The site on this winged helix-turn-helix transcriptional regulator from an Allokutzneria species poses a mixed chemical problem: a binder has to cover leucine, methionine and tryptophan side chains while accommodating charged groups nearby. The starting design is a 63-residue minibinder with two helices joined by a loop. All structures and binding effects here are computed rather than measured, and may be mistaken.

Target: MTVQLGATARDSGSCGGDLGPSGCQAHRVLDLIDGKWSVDVLLALKHGPVRHGQLRRAIGGVSQKMLTQTLRDLERARLVSREVRESTVTTVEYSLAPAGHSLLALLRQMHDWAVENISRPAYTT

Starting binder, the first reference: MKTREELRRQFRAFAEELLAEFLKEYFSKSDPGSPSSYFSSYIYRIFKTYASRIFDEVVRERA

Trial 1 changes A to L at position 15 and Y to E at position 26, and predicted binding is impaired. In the binder's first helix, L15 meets target M110 as alanine did. E26 still touches target A99 but loses the tyrosine's hydrogen bonds with target A77 and R78. Either change could be responsible, and neither is kept.

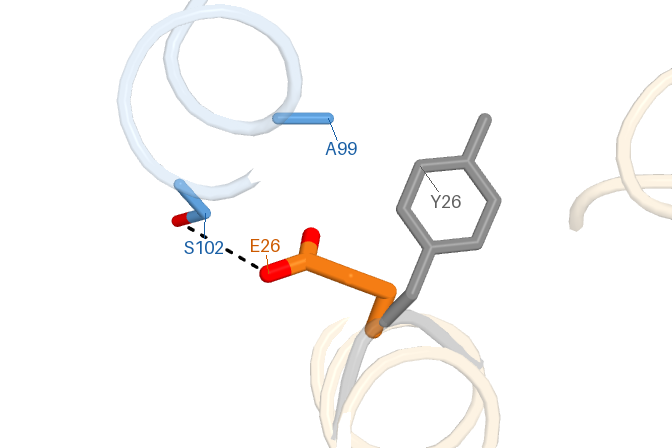
Y to E at position 26 near target A99 and S102, with the old side chain gray, the new one orange and target residues blue. The close-ups each come from a single predicted structure, whose polar contacts are dashed; some don't hold up in repeat predictions, and the text doesn't count them.

Trial 2 changes F to D at position 14 and K to E at position 29, and the binder is predicted to underperform the reference by a wide margin. In the first helix, F14 lay against target W113 and K29 grazed target R78. The variant cannot be placed reliably, but a carboxylate is plausibly a poor substitute for a ring beside tryptophan.

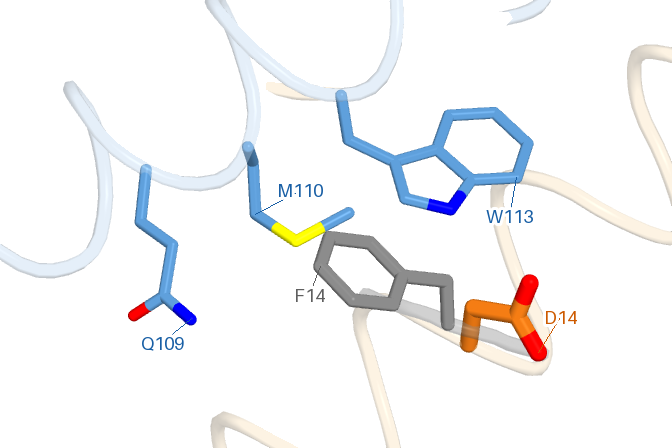
F to D at position 14, with target Q109, M110 and W113.

In trial 3, with D to G at position 31 and Y to H at position 38, predicted affinity stays about where it was. Binder loop position 31 has no lasting target contact in either form, and Y38, in the second helix, only brushed target L30 and I33, so there seems little to lose. The reference stands.

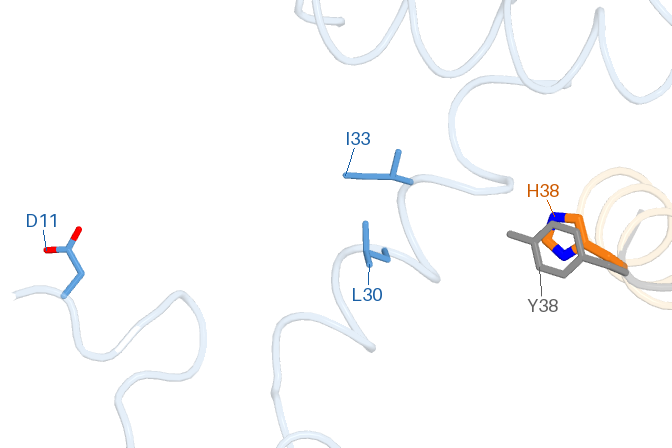
Y to H at position 38, with target D11, L30 and I33.

Edited in trial 4 by P to F at position 35 and Y to E at position 50, the binder is expected to bind more strongly. In the loop, F35 reaches target R78, where proline had no steady partner. In the second helix, E50 keeps the tyrosine's contacts with target V39 and L107, nonpolar neighbours that offer no obvious reason to prefer glutamate. Both changes enter the reference.

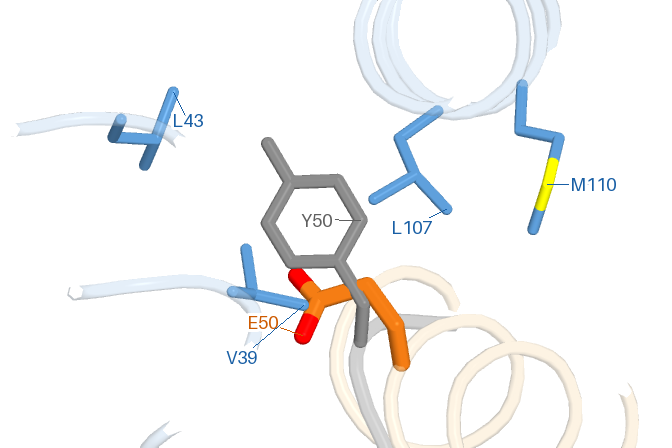
Y to E at position 50, with target V39, L43, L107 and M110.

Once trial 5 puts F to A at position 11 and E to F at position 50 into the sequence, predicted affinity is much lower. No dependable binding arrangement emerges. Binder F11 spanned target M110, W113 and A114 from the first helix, and alanine probably leaves that surface uncovered, though F50 may share the blame.

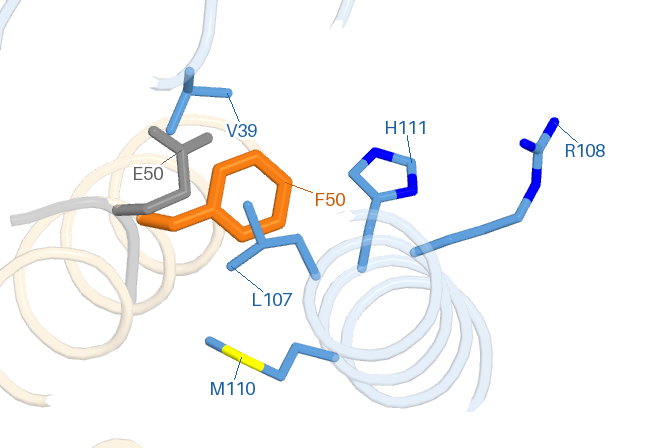
E to F at position 50, with target V39, L107, M110 and H111.

Trial 6, M to G at position 1 with Y to E at position 26, is predicted to benefit binding. The binder's terminal G1 grazes target A122, while E26 retains target A99 and gives up the hydrogen bond to A77. Elsewhere, binder Y42 and I43 gain packing against target L79 and L103. Both changes are kept. E26 also appeared in trial 1, so its effect may depend on context or be masked by the accompanying change.

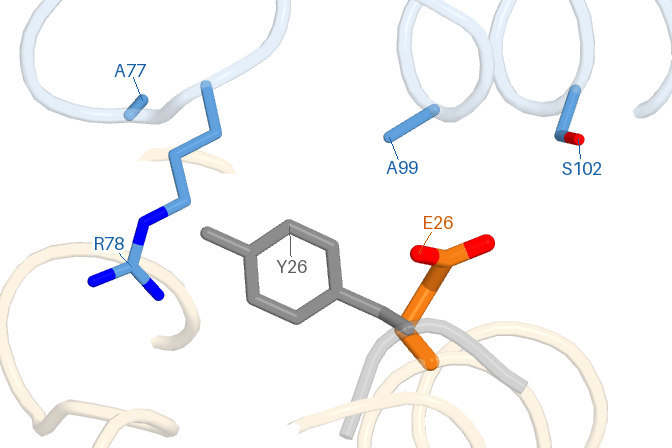
Y to E at position 26, with target A77, R78, A99 and S102.

Trial 7 changes only F to D at position 35, and modelled binding is improved. The loop phenylalanine had come to merely skim target R78, whereas aspartate forms a salt bridge with target R76. Pairing opposite charges is the likely gain, and D35 joins the reference.

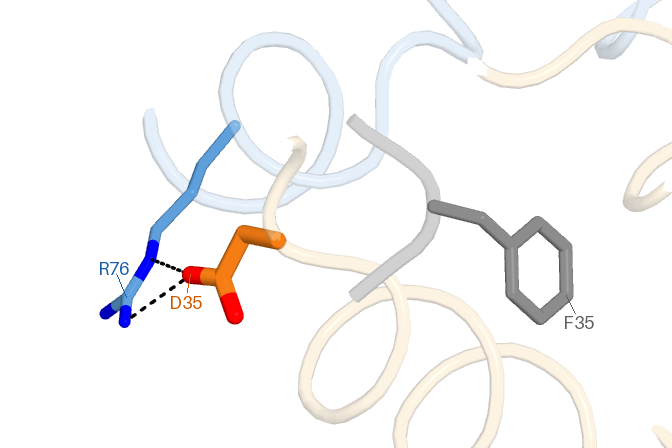
F to D at position 35, with target R76.

With E to K at position 26 and F to E at position 55 in place, the trial 8 binder is predicted to fall far short of the reference. Binder K26 still meets target A99, but E55 loses the ring's contact with target I118, and the binder shifts on the site. Losing nonpolar cover on the second helix may matter, as may the charge reversal at position 26.

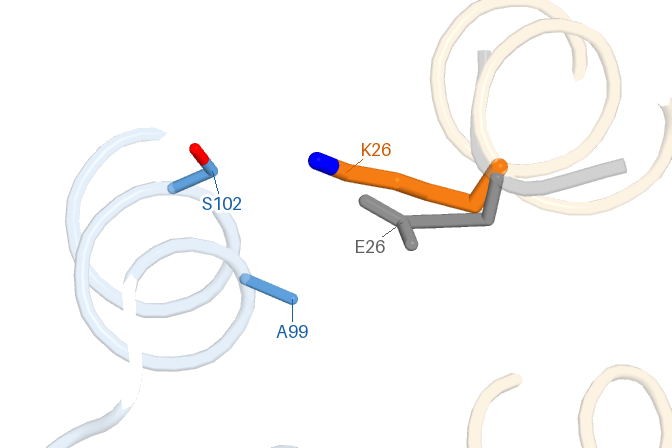
E to K at position 26, with target A99 and S102.

In trial 9, with E to K at position 50 and R to Y at position 62, computed affinity falls. Binder K50 keeps target V39 but loses L107. Near the end of the second helix, R62 hydrogen-bonded to the backbone of target V115 and I118, while Y62 simply rests on target S119. Tyrosine probably cannot replace arginine's spread of hydrogen-bond donors, although the changes are not tested apart.

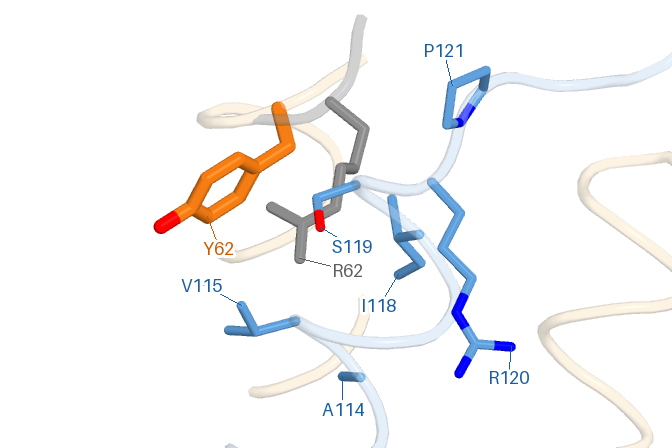
R to Y at position 62, with target V115, I118, S119 and R120.

Given S to R at position 30 and Y to F at position 38 in trial 10, the binder is expected to hold the target more tightly. In the loop, where serine had no steady contact, R30 hydrogen-bonds to the backbone of target A77 and lies along target R78 despite their like charges. Binder F38 keeps target R76 and A77 and adds D73. Either gain could count, and both changes carry forward.

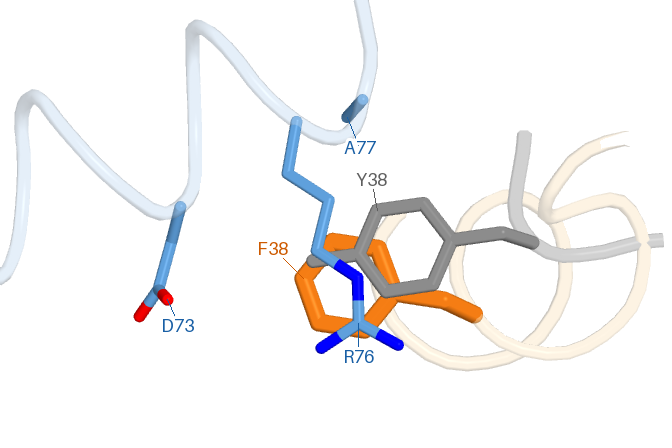
Y to F at position 38, with target D73, R76 and A77.

Once trial 11 introduces F to L at position 39 and T to R at position 49, predicted affinity is lower. Both sit in the binder's second helix. L39 touches target A77 as phenylalanine did, while R49 trades target L5 for K36. Binder Y42 also loses target L79, which suggests looser packing around the smaller leucine.

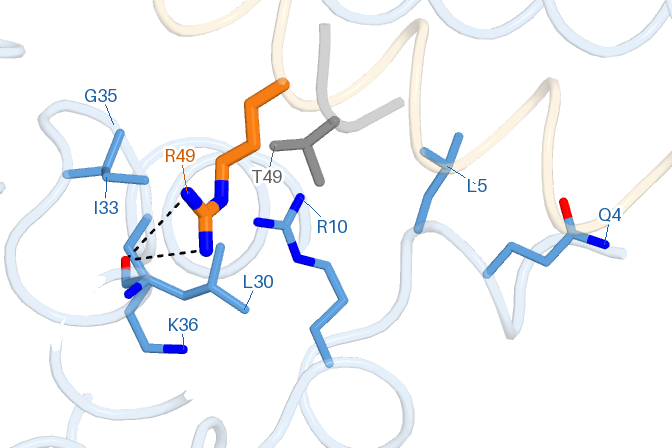
T to R at position 49, with target L5, I33, G35 and K36.

Trial 12, F to L at position 22 with T to R at position 49, is predicted to be detrimental to binding. In the first helix, L22 keeps target S102, L103 and L106 as neighbours but offers them less surface. Binder R49 leaves target L5 and only skims target D34, G35 and K36. Binder K2 also loses its backbone hydrogen bond with target A122.

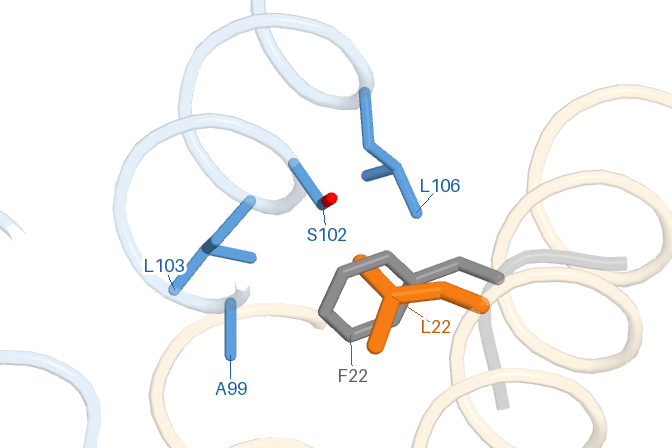
F to L at position 22, with target A99, S102, L103 and L106.

Trial 13 changes T to R at position 49 alone, and predicted binding is essentially unchanged. Binder R49 exchanges target L5 for K36, and binder R45 gains a salt bridge with target D34. The reference keeps T49. This result points to the leucines at positions 39 and 22 as the likely causes of the losses in trials 11 and 12.

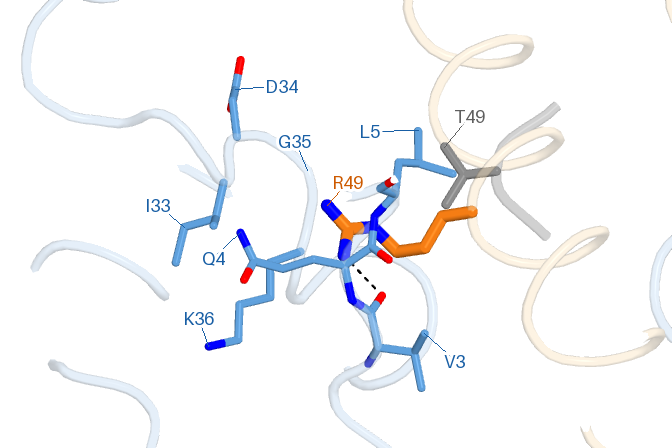
T to R at position 49, with target L5, D34, G35 and K36.

With L to V at position 19 and E to M at position 50, the trial 14 binder is modelled to underperform the reference severely. In the first helix, V19 grazes target L106 as leucine did, and binder M50 retains target V39 and L107. These local contacts do not explain the drop, but the binder moves, losing contacts with target L103, P121 and A122.

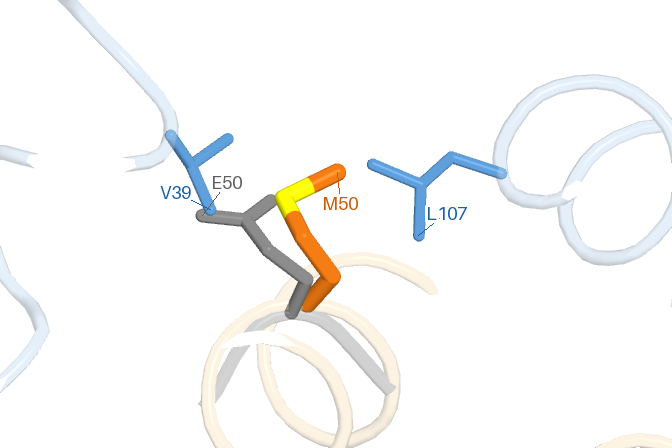
E to M at position 50, with target V39 and L107.

In trial 15, with L to A at position 7 and F to V at position 38, predicted affinity falls sharply. Early in the first helix, L7 lay against target I118 and P121, whereas alanine scarcely reaches I118. Binder V38 only brushes target R76. The binder shifts and its D35 salt bridge breaks, consistent with smaller side chains giving less support at both ends of the interface.

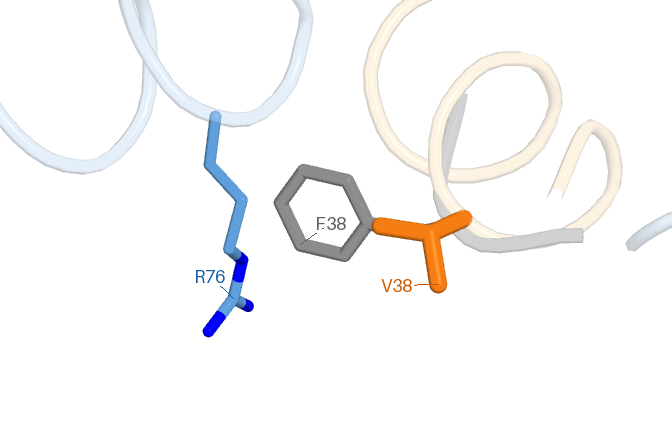
F to V at position 38, with target R76.

Edited in trial 16 by R to N at position 30 and S to Q at position 52, the binder is expected to bind much less strongly. Binder N30 loses the hold on target A77 and R78, perhaps for lack of reach. In the second helix, Q52 loses serine's contact with target L5. The two losses cannot be weighed separately.

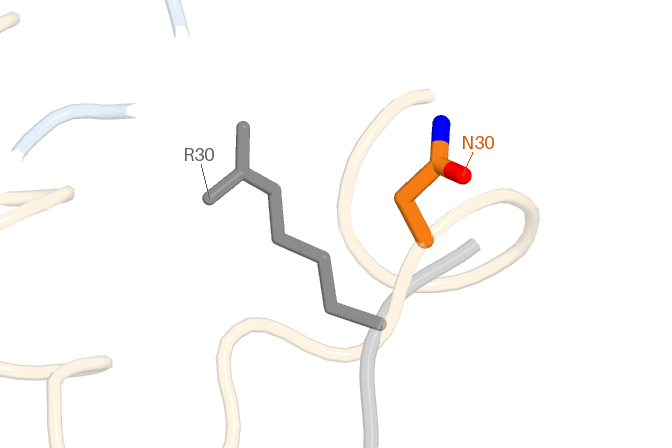
R to N at position 30, with no target residue near enough to draw.

The best design overall comes from trial 10 and is predicted to bind far better than the start. It carries G1, E26, R30, D35, F38 and E50.

Final binder: GKTREELRRQFRAFAEELLAEFLKEEFSKRDPGSDSSFFSSYIYRIFKTEASRIFDEVVRERA

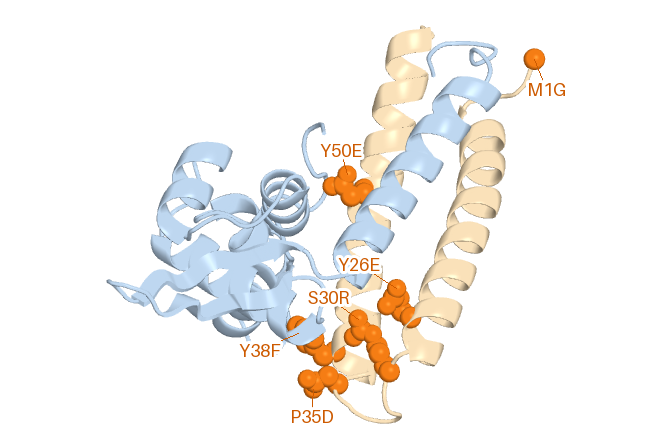
The final complex, with the target pale blue, the binder pale orange and side chains that differ from the start as orange spheres.

The predictions favor large nonpolar side chains along both binder helices. Binder F11 and F14 cover the area around target W113, L7 and F55 meet target I118, F22 covers target L103 and L106, and F38 and F39 lie against target A77. Variants that shrink these side chains or make them acidic all fare worse, though always alongside another change. The case for phenylalanine over leucine is clearest at positions 22 and 39.

Around that core, the predictions favor polar groups with specific partners. The best supported is aspartate at binder position 35, facing target R76. Arginines at positions 30 and 62 reach the target backbone and appear worth keeping. Glutamate at position 50 is also the safer choice despite its nonpolar neighbours, since paired changes that put phenylalanine, lysine or methionine there all lower predicted binding.